A phenylalanine in a loop of holo-[acyl-carrier-protein] synthase marked the binding site on this target, with nonpolar residues around it and an arginine-rich helical surface nearby.

Target sequence: MSVGIGLDLLDIDRLERALERRPHLAGRLFTDGEQAYAARRARPGQHLAARFCAKEAVTKALALDVFRPLEIEVRGGGSAEVGIMLSGEAARIAAERHLDVRVSLTHTPTTAGAVAIAHEVPAG

Starting minibinder, 91 residues: SNNEIKDKLLDFGKELMGGKELSVLMTKEEAKEFVEKMKEKAKEFGVEPIEFADEDSRVLELVSEEAGLAIFILVDEDNRVYLMDDPSLSQ

All structures and effects on binding described here were computed, and none was measured.

In the starting design, that phenylalanine, target F67, lay against binder M84 and shared a backbone hydrogen bond with binder D85. The binder's D54, D56, E61, E77 and D78 formed salt bridges across the target's R14, R17, R21, R22 and R28. Each mutant was built on the best design so far, the incumbent, and compared with it.

L22Y changed a binder loop leucine that rested on target E56, T59 and K60. Predicted binding was improved, and the mutant became the incumbent. The tyrosine kept those contacts, hydrogen-bonded to target E56 and reached target D65, V66 and F67, while binder K14 gained a salt bridge to D65. A large ring with a polar tip probably suited this mix of nonpolar and charged surfaces.

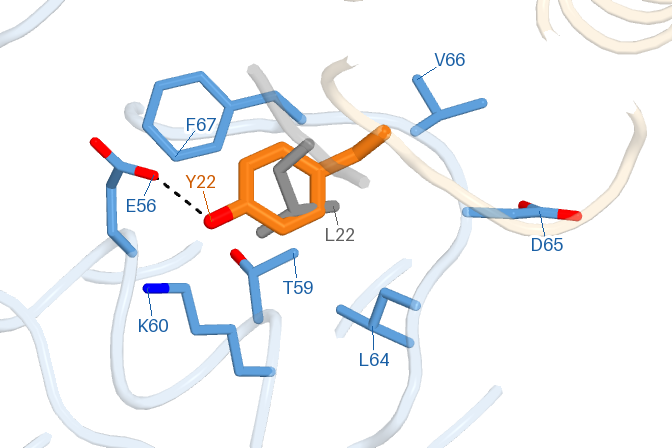
L22Y, with the old side chain in gray, the new one in orange and target residues, including E56, K60 and F67, in blue. Throughout, dashed lines are the polar contacts of just the one model drawn; the text goes by what most predictions agree on, which may be fewer bonds.

D56K/E77D altered two binder loop acids, D56 paired with target R21 and E77 with target R14 and R17. The mutant scored far below the incumbent. It could not be placed reliably on the target, so its contacts were unknown. Lysine may have been repelled by the arginines, or the shorter aspartate may have fallen short of them.

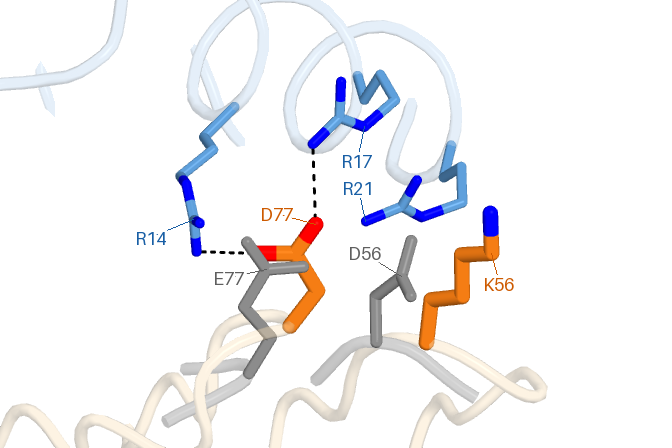
D56K and E77D with target R14, R17 and R21.

A70R put arginine in the binder's fourth strand, where alanine had made no consistent contact with the target. Predicted binding was greatly reduced, and alanine stayed. No dependable model of the complex emerged, leaving no contacts to explain why the long, charged side chain fared poorly in this background.

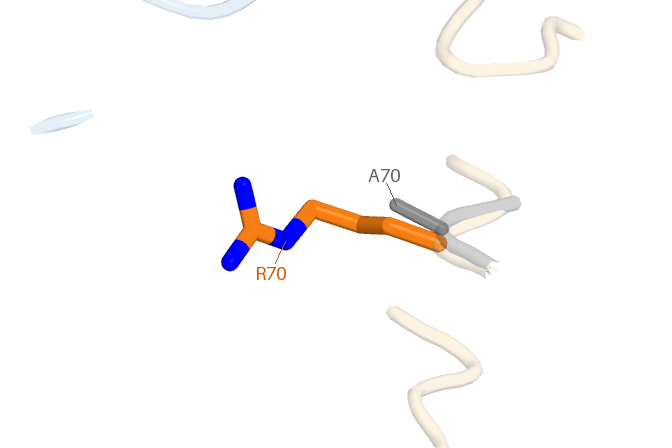
A70R overlaid on the incumbent's pose, with no target residue near enough to draw.

D56Y/F72I replaced the binder loop aspartate that bridged to target R21 and a fourth-strand phenylalanine lying against target R28. The pair was predicted to be strongly advantageous, and both mutations were carried forward. Binder Y56 now leaned on R21, and I72 kept the contact with R28. An aromatic face can lie favorably along an arginine, which may have outweighed the lost salt bridge, but neither mutation was tested alone.

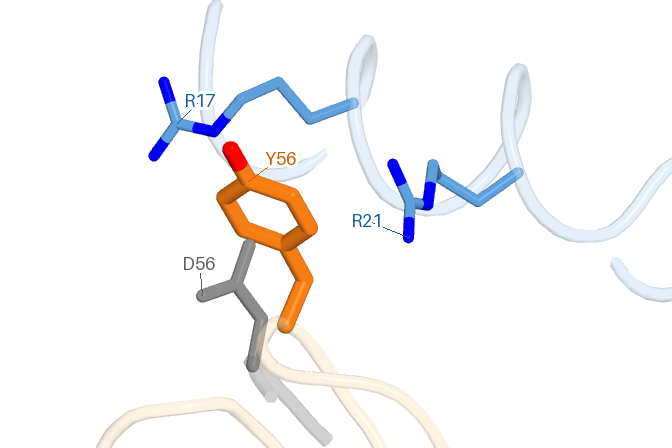
D56Y with target R17 and R21.

M84V shortened a residue in the binder's fifth strand that touched target L29, F67 and P69. Predicted binding was essentially unchanged, and the incumbent stood. Valine still met F67 and P69 but no longer reached L29, suggesting that this extra reach contributed little.

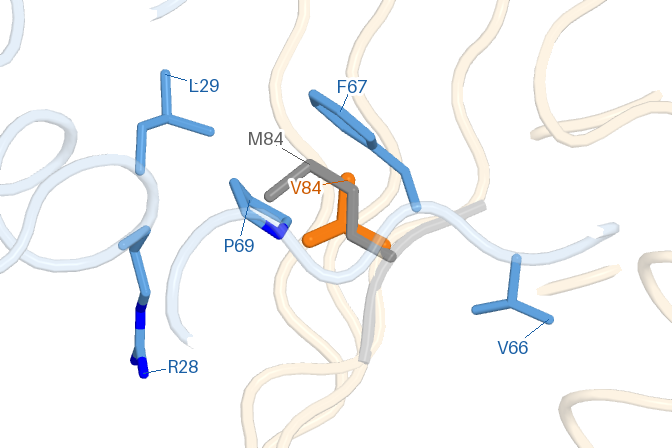
M84V among target residues including L29, F67 and P69.

L10K/E77L changed a leucine in the binder's first helix, which contacted target V66, and the loop glutamate paired with target R14 and R17. This combination was predicted to be severely damaging and was dropped. Its bound arrangement was uncertain. Either a charge beside the nonpolar valine or the loss of an acid facing the arginines could have been responsible.

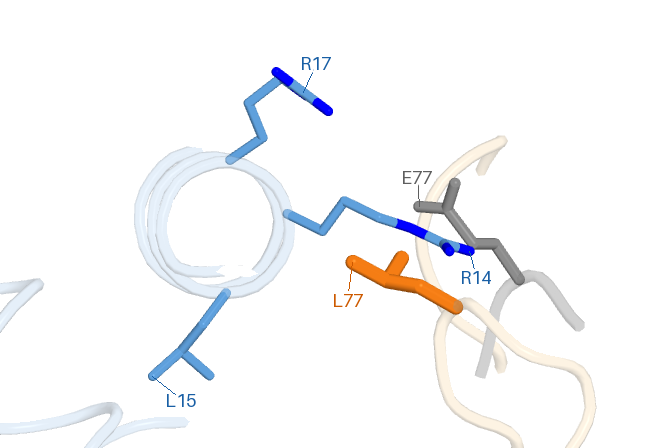
E77L with target R14, L15 and R17.

A53V/M84V put valine at a binder second-strand position that grazed target R22, and again in place of the methionine touching target L29, F67 and P69. The mutant scored about level with the incumbent and was not adopted. V53 remained marginal to the interface, and V84 again lost L29. Target R21 traded binder D54 for binder E55 as its salt-bridge partner, possibly an even exchange.

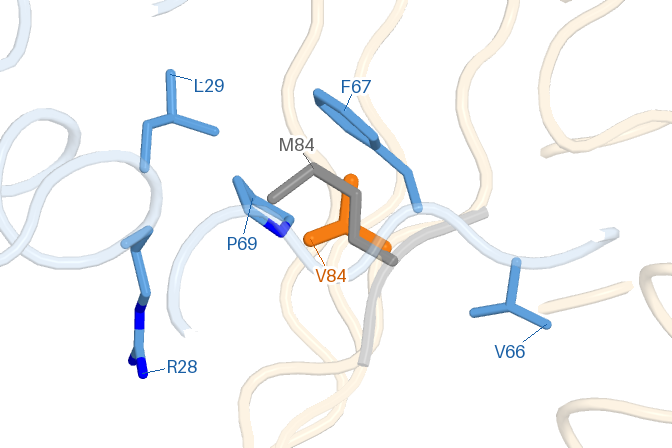
M84V with target R28, L29, V66, F67 and P69.

Y22M/V59N replaced the binder tyrosine that spanned from target E56 to the F67 loop, along with a third-strand valine that only brushed target R22. It scored far below the incumbent. Binder N59 settled against that arginine, but M22 lacked the hydrogen bond to E56 and the contacts with target D65 and V66. Hydrogen bonds from binder Y82 to E56 and from the binder L83 backbone to F67 also disappeared. Losing the tyrosine was a plausible cause, though V59N may have contributed.

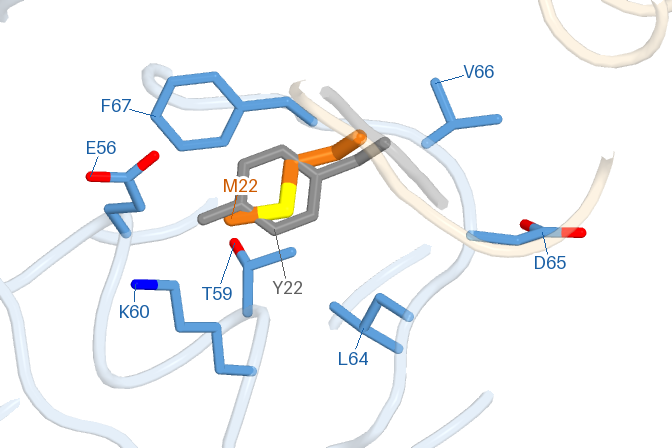
Y22M among target residues including E56, T59, K60 and F67.

Y82M removed a ring in the binder's fifth strand that lay against target F52, E56 and F67 and hydrogen-bonded to E56. Predicted binding was reduced, so tyrosine was retained. Methionine touched the same residues but could not supply the hydrogen bond, suggesting that the hydroxyl, and perhaps the rigid ring, added something beyond nonpolar contact.

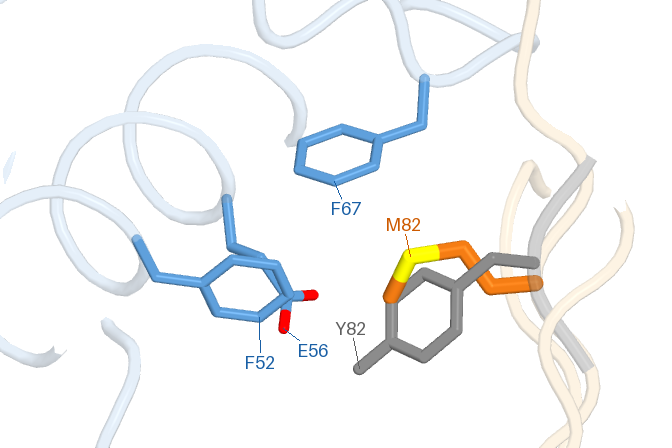
Y82M with target F52, E56 and F67.

L83F enlarged the next binder residue, whose backbone hydrogen-bonded to that of target F67. The mutation was predicted to be highly damaging and was set aside. Phenylalanine kept the backbone bond and reached target V66, but binder L10 lost its contact with V66, and binder M84 lost target P69. The ring probably gained its contact by disturbing the fit of its neighbors.

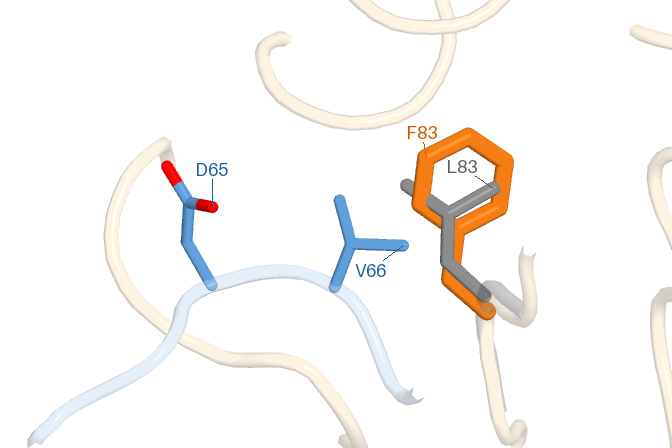
L83F with target D65 and V66.

Y22R exchanged the binder tyrosine that hydrogen-bonded to target E56 and covered target T59, K60, D65, V66 and F67. Predicted binding was sharply reduced, and the incumbent remained. Arginine found a hydrogen bond to the backbone of target L64 but kept only T59 and F67 of the old partners, and binder K14 came away from D65 and V66. Despite the nearby acids, this spot seemed to favor a broad ring over a positive charge.

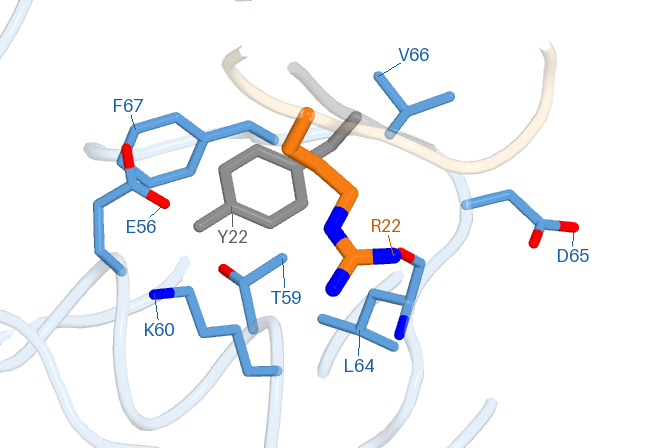
Y22R among target residues including E56, T59, L64 and F67.

Y22N/M84F changed two binder residues that met target F67: the tyrosine bonded to target E56, and the methionine beside target L29 and P69. The mutant scored far below the incumbent and gave no trustworthy placement. Asparagine was probably too small to cover the tyrosine's surface, and phenylalanine may have crowded position 84, but the effects could not be separated.

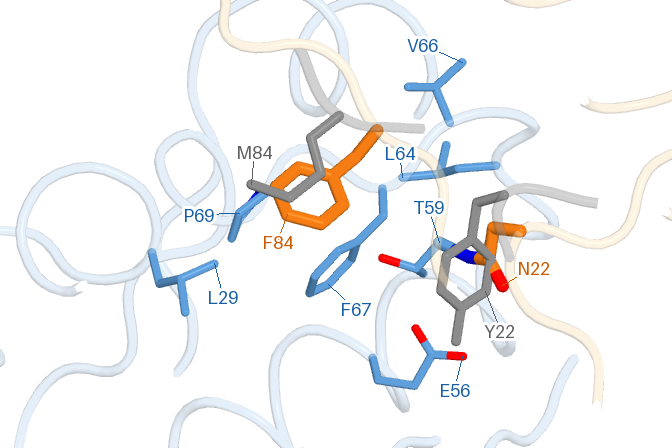
Y22N and M84F among target residues including L29, E56, F67 and P69.

D54R/E77L replaced a binder second-strand aspartate paired with target R21 and R22, together with the glutamate paired with target R14 and R17. Predicted binding was greatly reduced, and neither mutation was kept. The complex could not be modelled with confidence. Removing two acids and adding a positive charge likely spoiled the match to this basic surface.

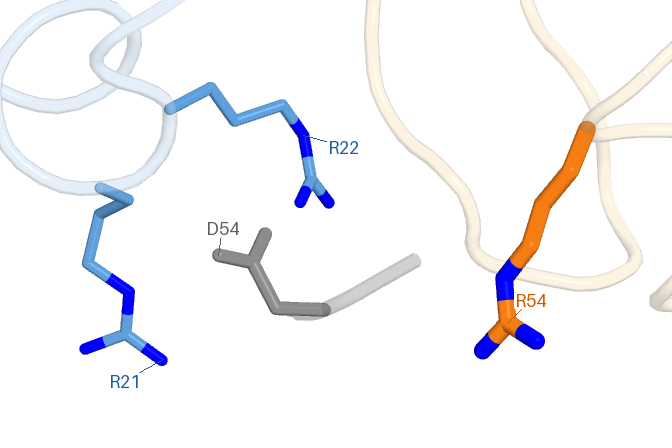
D54R overlaid on the incumbent's pose, with target R21 and R22.

D85Q neutralized a binder fifth-strand aspartate that formed a salt bridge with target R68, shared a backbone bond with target F67 and sat near the like-charged target E71. It scored below the incumbent. Glutamine preserved the backbone bond and hydrogen-bonded to R68. The salt bridge was apparently worth more than any relief from repulsion by E71.

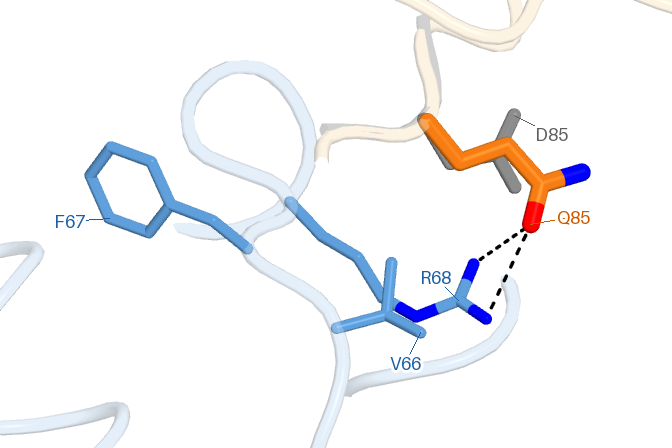
D85Q with target V66, F67 and R68.

A70R was tried on the incumbent that now included D56Y/F72I, where binder A70 lightly touched target R28. The mutation was predicted to be advantageous and was carried forward. R70 lay against R28 despite their shared charge. Arginines can stack through their flat ends, and the smaller I72 on the same binder strand may have made room that F72 had denied. That remained an inference, since position 56 had also changed between the two attempts.

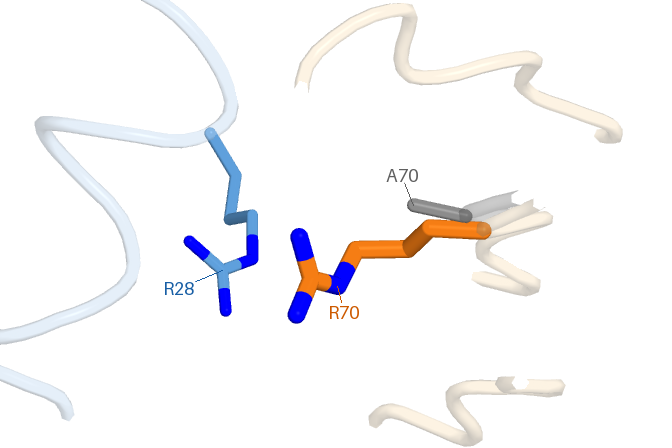
A70R with target R28.

F52Y/E77K altered binder F52, a second-strand residue that touched target H24 and made a backbone hydrogen bond with target R22, and binder E77, by then paired with target R14, R17 and R21. The mutant scored far below the incumbent. Y52 contacted R22 and hydrogen-bonded to H24, but K77 only skimmed R14, and binder S57 lost its hydrogen bonds to R22. The charge reversal was the likelier cause, although a cost from F52Y could not be excluded.

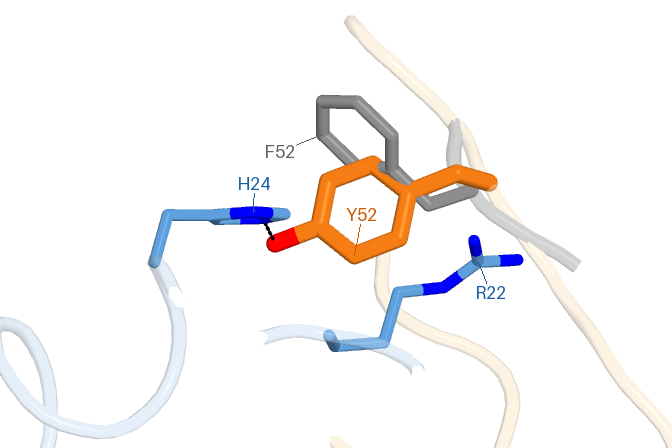
Binder mutation F52Y with target R22 and H24.

The best design overall carried L22Y/D56Y/A70R/F72I. It scored far above the starting design, and its interface was predicted with confidence.

Final sequence: SNNEIKDKLLDFGKELMGGKEYSVLMTKEEAKEFVEKMKEKAKEFGVEPIEFADEYSRVLELVSEEAGLRIIILVDEDNRVYLMDDPSLSQ

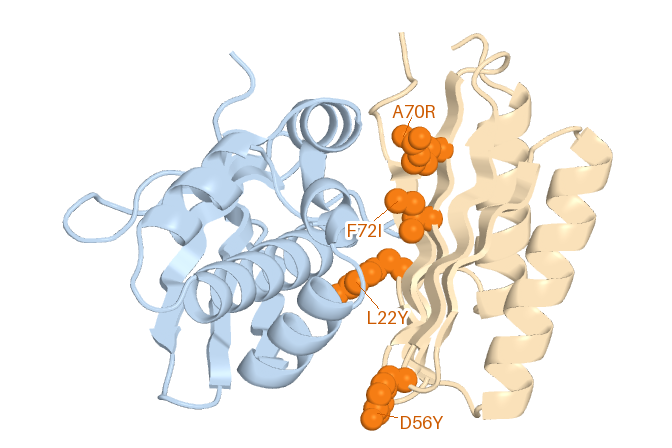
The final complex, with the target in pale blue, the binder in pale orange and side chains that differ from the start as orange spheres.

Around target E56 and F67, the predictions favored tyrosines at binder positions 22 and 82, each combining ring contacts with a hydrogen bond to E56. Leucine and arginine did less well at 22, as did methionine at 82. They also favored a binder strand that met the F67 backbone through positions 83 and 85, with leucine over the bulkier phenylalanine at 83 and an acid at 85 for target R68. Either methionine or valine was tolerated at 84, while binder L10 and K14 covered target V66 and D65.

Across the target's arginines, the predictions favored keeping acids at binder positions 54 and 77, alongside the untested E61 and D78. Every mutant that changed E77 scored far lower, although each carried a second mutation. Not every arginine needed another acid: Y56 against target R21 and I72 against target R28 were favored as a pair, and R70 only once that pair was present. The changes to avoid, by these predictions, were removing the tyrosines at 22 and 82, crowding position 83, neutralizing D85, and turning the binder's arginine-facing acids into positive residues.